The target is the SCAN box domain of bovine SCAN domain-containing protein 1.

Target sequence: RQRFRQFRYQDAAGPREAFRQLRELSRQWLRPDIRTKEQIVEMLVQEQLLAILPEAARARRLRRRTDVRITG

Starting antibody Fv, with VH and VL each numbered sequentially: VH: QITLKESGPTLVKPTQTLTLTCTVSGFVLEITDIHWIRQPPGKALEWLGVIFEDGNKNYNAAFMSRLTITKDNSKNQVVLTMNNMDPVDTATYYCARDNPVTGDFEYWGQGTLVTVSS VL: DIQMTQSPSSLSASVGDRVTITCKASQDIDNYLAWYQQKPGKAPKLLIYDASNRYTGVPDRFSGSGYGTDFTFTISSLQPEDIATYFCQQDYTGQITFGQGTKLEIK

A model of the two together, with the target as the first chain:
Amino acid sequence: RQRFRQFRYQDAAGPREAFRQLRELSRQWLRPDIRTKEQIVEMLVQEQLLAILPEAARARRLRRRTDVRITG
Amino acid sequence: QITLKESGPTLVKPTQTLTLTCTVSGFVLEITDIHWIRQPPGKALEWLGVIFEDGNKNYNAAFMSRLTITKDNSKNQVVLTMNNMDPVDTATYYCARDNPVTGDFEYWGQGTLVTVSS
Amino acid sequence: DIQMTQSPSSLSASVGDRVTITCKASQDIDNYLAWYQQKPGKAPKLLIYDASNRYTGVPDRFSGSGYGTDFTFTISSLQPEDIATYFCQQDYTGQITFGQGTKLEIK
């Protein structure tokens, strides 16, 4: 997911290589080999929802996560 | 159908470690935050902690030193581990799914009562 | 931590009565408050989110209002099936807290 979203065209040696890398990144993220079509749709819908949130909603979500600690 | 179900021992001795498993179905665990909440008999709900979709965690500060939450996305399982149990930890333990935007708890497991006594 | 204080602790009312429960936060939490219904031996059930929005399938007699520190939950015409304990919950911070609950009984 993060690698798929962070991919930039200038990171590839042209449109064929960009497509190949994006295809591989999307398969690693969405795992169509083990997920149903409905599960993939659910993941894409949530990804888009979180990407389009207004600033107030983003700040709210971030505030709830500000004490995140890697303790386990 | 969206379901969460807590499983594990119902009787634990003082000083022992509690391990509870939340098994989920009907949704994609990999994109979901799962919380653990407990309720001592006749008392208020106490939030214990959350494991976020990306595997990061946030714990109630009062329990942080004895609490661990982990998950296995391939098994649809979230595991609560609580060390050094005491009779005051007797409670019904719930797992719950939040709404990723509003943070409220739409879906709860049925709960499992854990009794801590000699 | 944000403390959530409910009033009253218990309440007895007749069918058809208007019931009001309050929840006070120890600091400003905007409208980031939810109300839950819990029947004996059951998990809580979400009724109201963001202080005033009814969750899907929740009857119109349940409502909420408030902003900042003072919040109100109302049942406009009490029904027999509304016997339960009601809780508020804040999600303003990552340290989630609940009110102590209000036990509602029918006279």

All structures and binding effects described here are computed, and none is measured.

Trial 1. What does VL Y32->D, in CDR-L1, do to binding?

Prediction: It outperforms the starting design in silico and becomes the parent, the design on which further trials build. The tyrosine rests against target R60. Aspartate keeps that contact and forms salt bridges with target R60 and R63, so a negative charge appears to suit this basic patch, even though some VH contacts are lost.

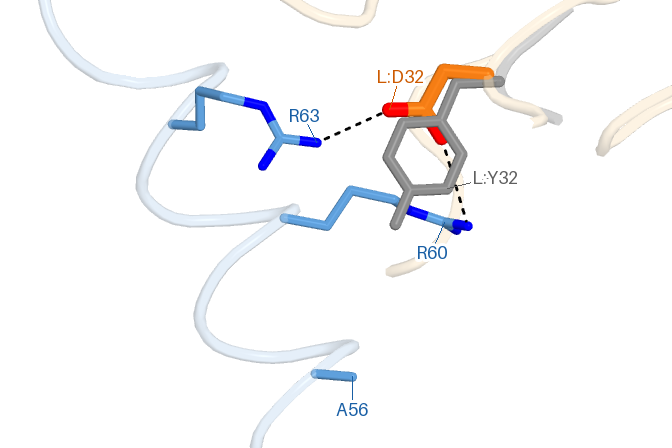
VL Y32->D, with the old side chain in gray, the new one in orange, and target A56, R60 and R63 in blue. The close-ups each come from a single predicted structure, whose polar contacts are dashed; only those that persist from model to model count as bonds in the text.

Trial 2. How does VH E30->W + VH F52->Q, in CDR-H1 and CDR-H2, fare?

Prediction: The pair scores far below the parent and is discarded. In the parent, VH E30 forms a salt bridge with target R35, and VH F52 lies against target R65. The variant cannot be placed reliably on the target. Removing the charge, the aromatic ring or both may be responsible.

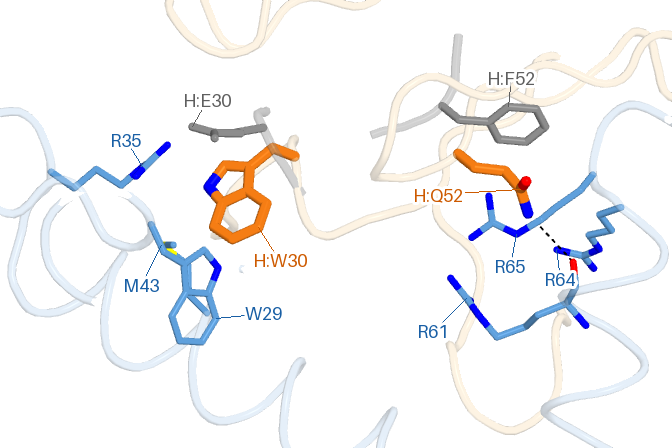
VH E30->W + VH F52->Q, with target residues including R35 and R65.

Trial 3. What follows from VH F27->R + VL G94->W, in CDR-H1 and CDR-L3?

Prediction: The calculation strongly disfavors the pair, so the parent stays. VH F27 only grazes target E42, as VL G94 does target R63 and R64. With no dependable model of the new complex, contacts cannot explain the result, although either substitution might distort its loop.

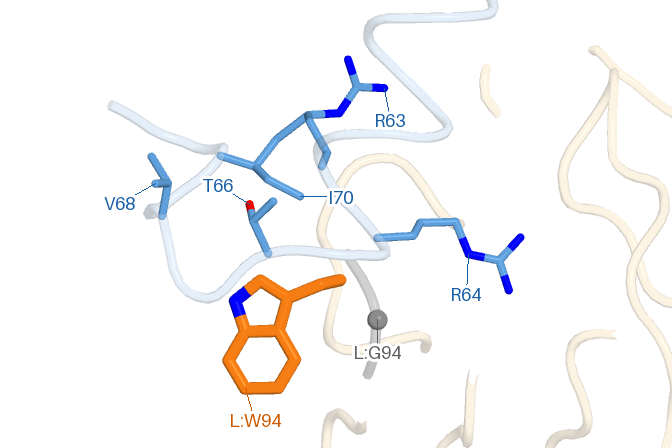
VL G94->W, with target R63, R64, T66, V68 and I70.

Trial 4. What about VL G94->D on its own?

Prediction: It scores about level with the parent and is not kept. Where glycine hardly reaches the target, aspartate meets target R64 and pairs with R69. However, VL D91 loses its salt bridge to target R64, which may offset the gain.

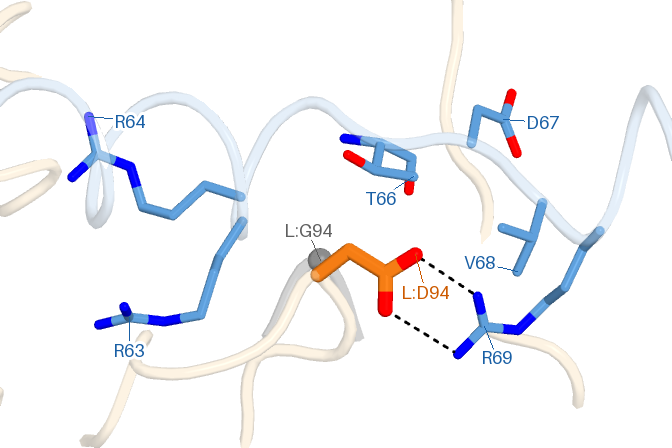
VL G94->D, with target residues including R64 and R69.

Trial 5. How does VL D91->Q, also in CDR-L3, compare with the parent?

Prediction: It is predicted to bind better and is carried forward. Glutamine stays against target R64 but gives up the salt bridge. Meanwhile VH N58 and Y59 gain hydrogen bonds to the target backbone at D67 and R69, respectively, and VH Y59 meets target I70. The neutral side chain may let the Fv settle better against this target loop.

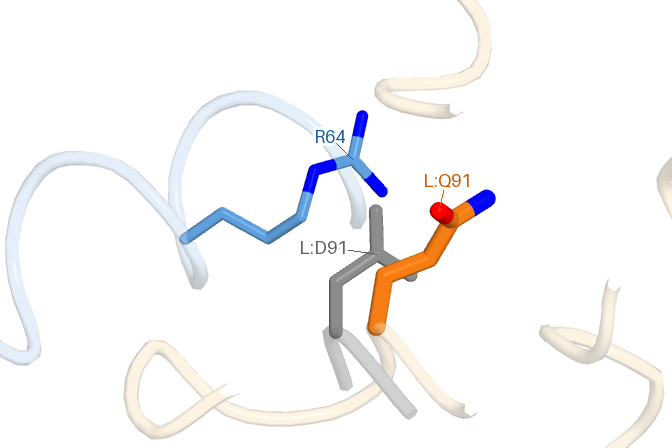
VL D91->Q, with target R64.

Trial 6. What is the effect of VH E53->A, in CDR-H2?

Prediction: The calculation is essentially indifferent, and the parent stays. Alanine loses the salt bridge to target R65, while VL D30 gains one to target R60. The lost bridge seems dispensable or compensated.

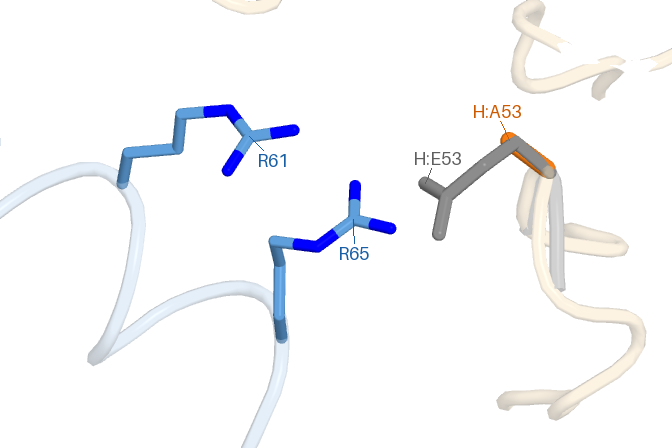
VH E53->A, with target R61 and R65.

Trial 7. Does VL T93->D, in CDR-L3, alter binding?

Prediction: Computed binding hardly moves, so threonine is retained. Threonine only brushes target R64 and D67, and aspartate only brushes R63 and R64. The added charge is probably too poorly placed to form a salt bridge.

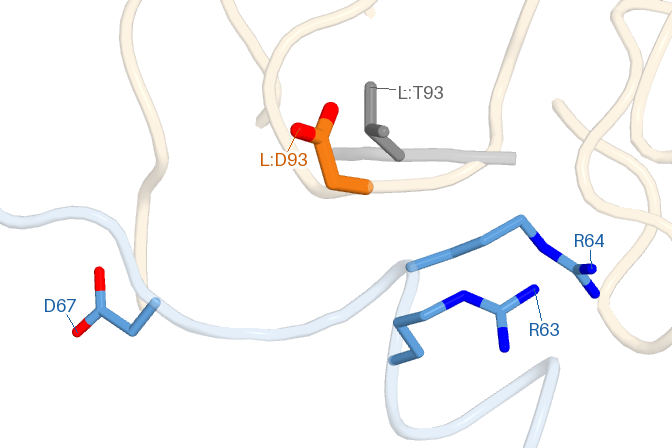
VL T93->D, with target R63, R64 and D67.

Trial 8. What happens with VH N58->W, in CDR-H2?

Prediction: It roughly ties with the parent in silico and is set aside. Asparagine hydrogen-bonds to the target backbone at D67 and R69 and touches V68. Tryptophan instead spreads over target R64 through D67 and I70, apparently an even exchange of hydrogen bonding for surface coverage.

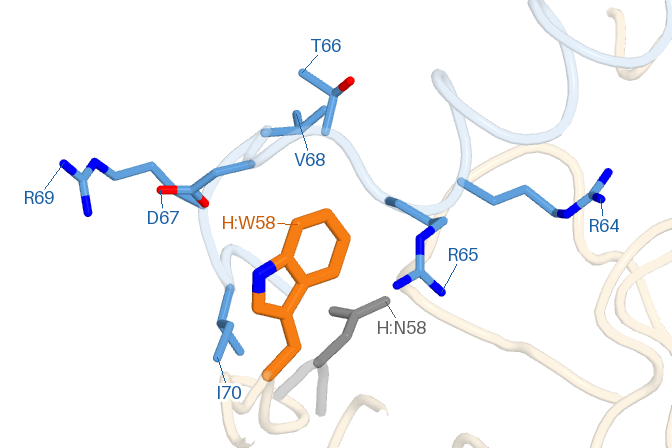
VH N58->W, with target R64 through I70.

Trial 9. How does the design respond to VH T32->R, in CDR-H1?

Prediction: This substitution is favored by the calculation and joins the parent. Threonine has no lasting contact, whereas arginine forms a salt bridge with target E42 and a hydrogen bond with Q46. Its length and charge seem to suit this helix, outweighing the contacts CDR-H2 loses with target V68, R69 and I70.

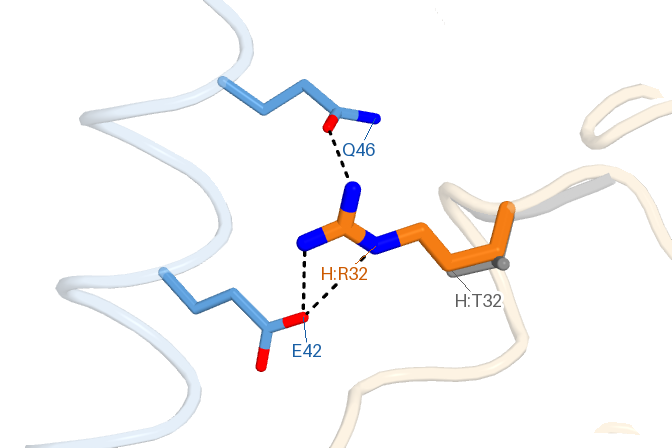
VH T32->R, with target E42 and Q46.

Trial 10. What does VH F27->L do in the same loop?

Prediction: It is predicted to bind far worse and is dropped. Phenylalanine merely skims target E42, and leucine Q39, but VH V28 and I31 both lose contact with target E42. The ring may therefore support the shape of CDR-H1, which would also fit trial 3.

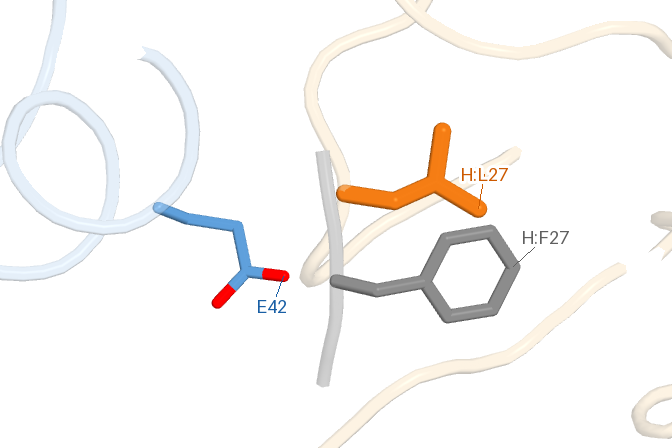
VH F27->L, with target E42.

Trial 11. Where does VH R32->K + VL Q91->D, in CDR-H1 and CDR-L3, stand?

Prediction: The pair underperforms the parent in silico, and neither is kept. Lysine preserves the hydrogen bond to target Q46 but loses the salt bridge to E42. Aspartate regains its bridge to target R64, yet undoes the substitution favored in trial 5. Either could contribute to the decline.

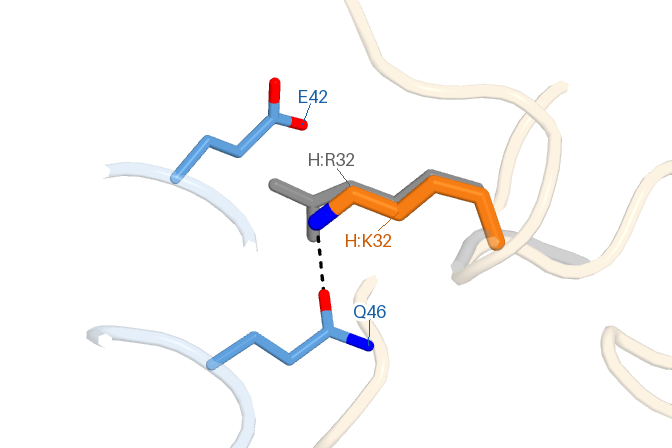
VH R32->K, with target E42 and Q46.

Trial 12. What comes of VH I31->M, in CDR-H1?

Prediction: It scores below the parent, so isoleucine remains. Isoleucine nestles against target E42, M43 and Q46. Methionine keeps the backbone hydrogen bond to target Q46 but packs only against R1 and M43, and VH V28 loses its hold on target E42. A branched hydrophobic side chain seems to fit this surface better.

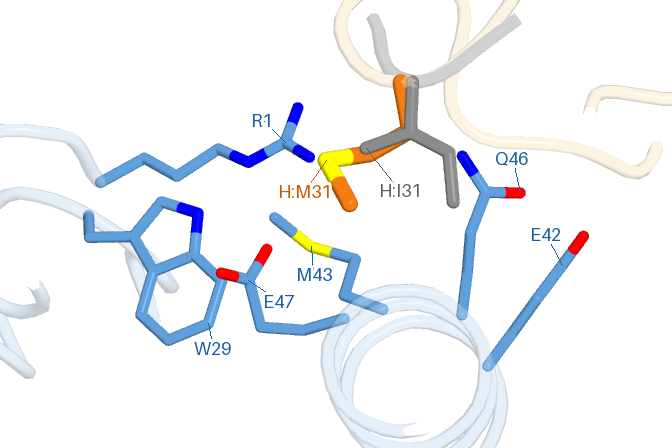
VH I31->M, with target residues including R1, E42, M43 and Q46.

Trial 13. How does VH N58->S + VL Y55->A, in CDR-H2 and CDR-L2, turn out?

Prediction: Modelled binding is about the same, and the parent stands. In this parent the asparagine has only a marginal contact with target D67, while serine hydrogen-bonds to its backbone. Neither residue at VL 55 steadily engages the target. Both positions appear tolerant, though opposing effects could be hidden.

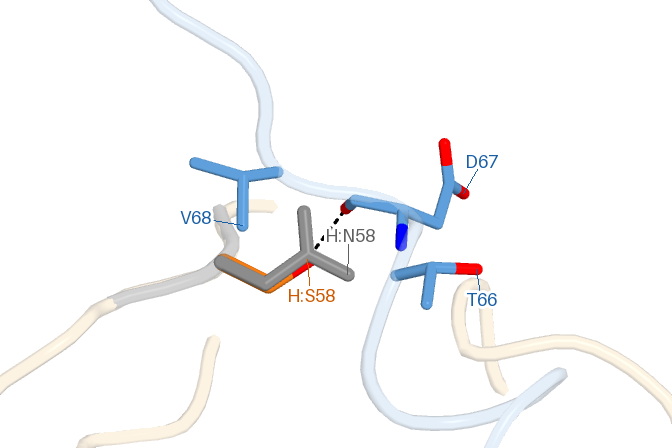
VH N58->S, with target T66, D67 and V68.

Trial 14. What results from VH E53->D + VH P100->V, in CDR-H2 and CDR-H3?

Prediction: The variant scores slightly above the parent and replaces it. Aspartate preserves the salt bridge to target R65. Valine keeps proline's contact with target Q46 and backbone hydrogen bond to R61, and also reaches L50. That hydrophobic contact could explain the small gain, but neither substitution is tested alone.

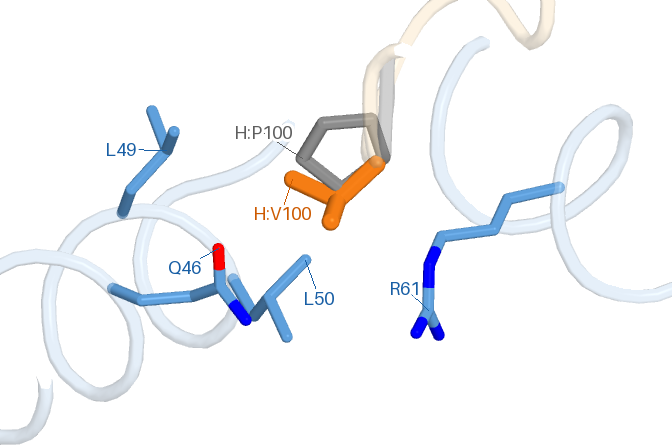
VH P100->V, with target Q46, L49, L50 and R61.

Trial 15. How does VH I31->N + VH Y59->Q, in CDR-H1 and CDR-H2, perform?

Prediction: It is heavily disfavored by the calculation and is discarded. Asparagine still meets target M43 and Q46, but both it and VH V28 lose target E42. At VH 59, a faint contact with target R69 gives way to packing against I70. The resemblance to trial 12 points toward the loss of isoleucine, without isolating it.

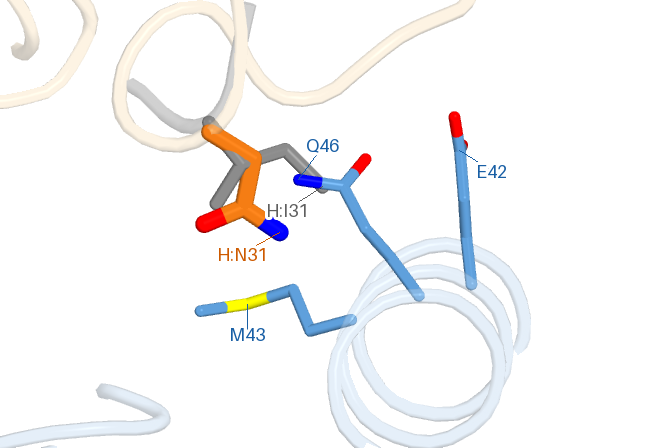
VH I31->N, with target E42, M43 and Q46.

Trial 16. What is expected of VL G94->H, in CDR-L3?

Prediction: It scores on a par with the parent, which keeps its glycine. Glycine here makes a backbone hydrogen bond to target D67. Histidine lies against target R64, D67 and V68 and hydrogen-bonds to T66 and D67. VH N58 loses its contacts with the same loop, so the changes may cancel.

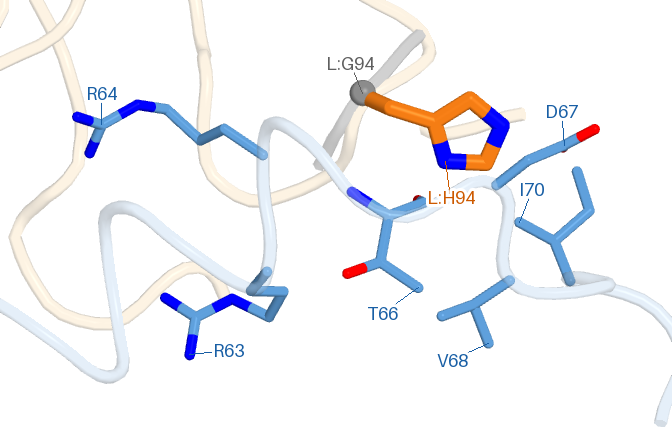
VL G94->H, with target residues including R64, T66, D67 and V68.

Trial 17. What does VH G103->L, in CDR-H3, bring?

Prediction: The variant is predicted to bind worse and is not adopted. Glycine scarcely meets target R64, while leucine presses against R60, R61 and R64. Elsewhere, VH R32 loses its salt bridge to target E42, and VH N58 its hydrogen bonds to target D67 and R69. The added bulk may shift the Fv away from more useful contacts.

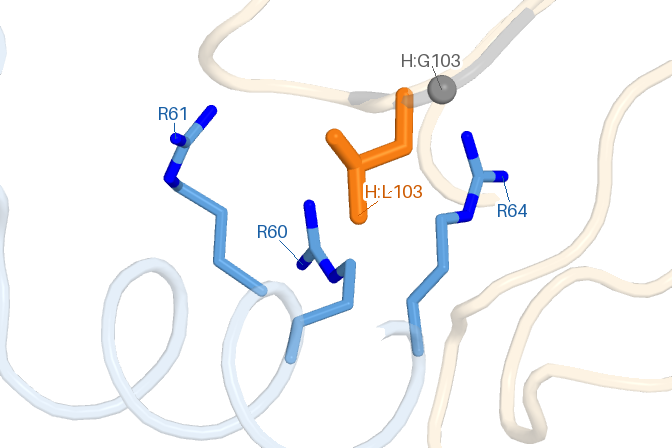
VH G103->L, with target R60, R61 and R64.

The best design is that of trial 14, carrying VH T32->R + VH E53->D + VH P100->V + VL Y32->D + VL D91->Q. It is predicted to bind far better than the starting design, with moderate confidence in the modelled interface.

Final sequence: VH: QITLKESGPTLVKPTQTLTLTCTVSGFVLEIRDIHWIRQPPGKALEWLGVIFDDGNKNYNAAFMSRLTITKDNSKNQVVLTMNNMDPVDTATYYCARDNVVTGDFEYWGQGTLVTVSS VL: DIQMTQSPSSLSASVGDRVTITCKASQDIDNDLAWYQQKPGKAPKLLIYDASNRYTGVPDRFSGSGYGTDFTFTISSLQPEDIATYFCQQQYTGQITFGQGTKLEIK

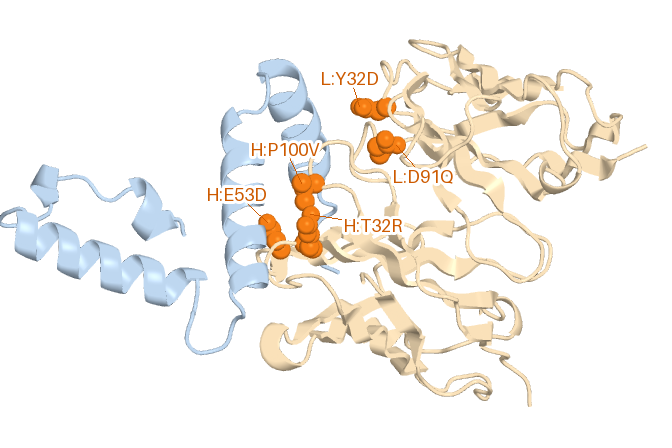
The final complex, with the target in pale blue, the binder in pale orange and the substituted side chains as orange spheres.

The predictions favor a binder that matches charge locally. Acidic side chains at VL 32 and 50 face the target's R60 and R63 patch, while arginine at VH 32 reaches target E42 and Q46. Acids at VH 33 and 53 meet target R65, though the one at 53 appears optional. Neutral glutamine is preferred to aspartate at VL 91, even beside target R64.

They also favor branched hydrophobic residues along the helices: VH V28 and I31 against target E42 and M43, and VH V100 and V101 against target L49, L50 and L53. Of these, only VH 31 is tested by a single substitution. Phenylalanine at VH 27 is worth keeping, probably as support for CDR-H1.

The calculations argue against replacing VH F27 or I31, putting leucine's bulk at VH 103, or giving up VH E30 and F52 together. Larger side chains at VH 58 or VL 94 bring no predicted gain, apparently because their new contacts come at the expense of existing ones.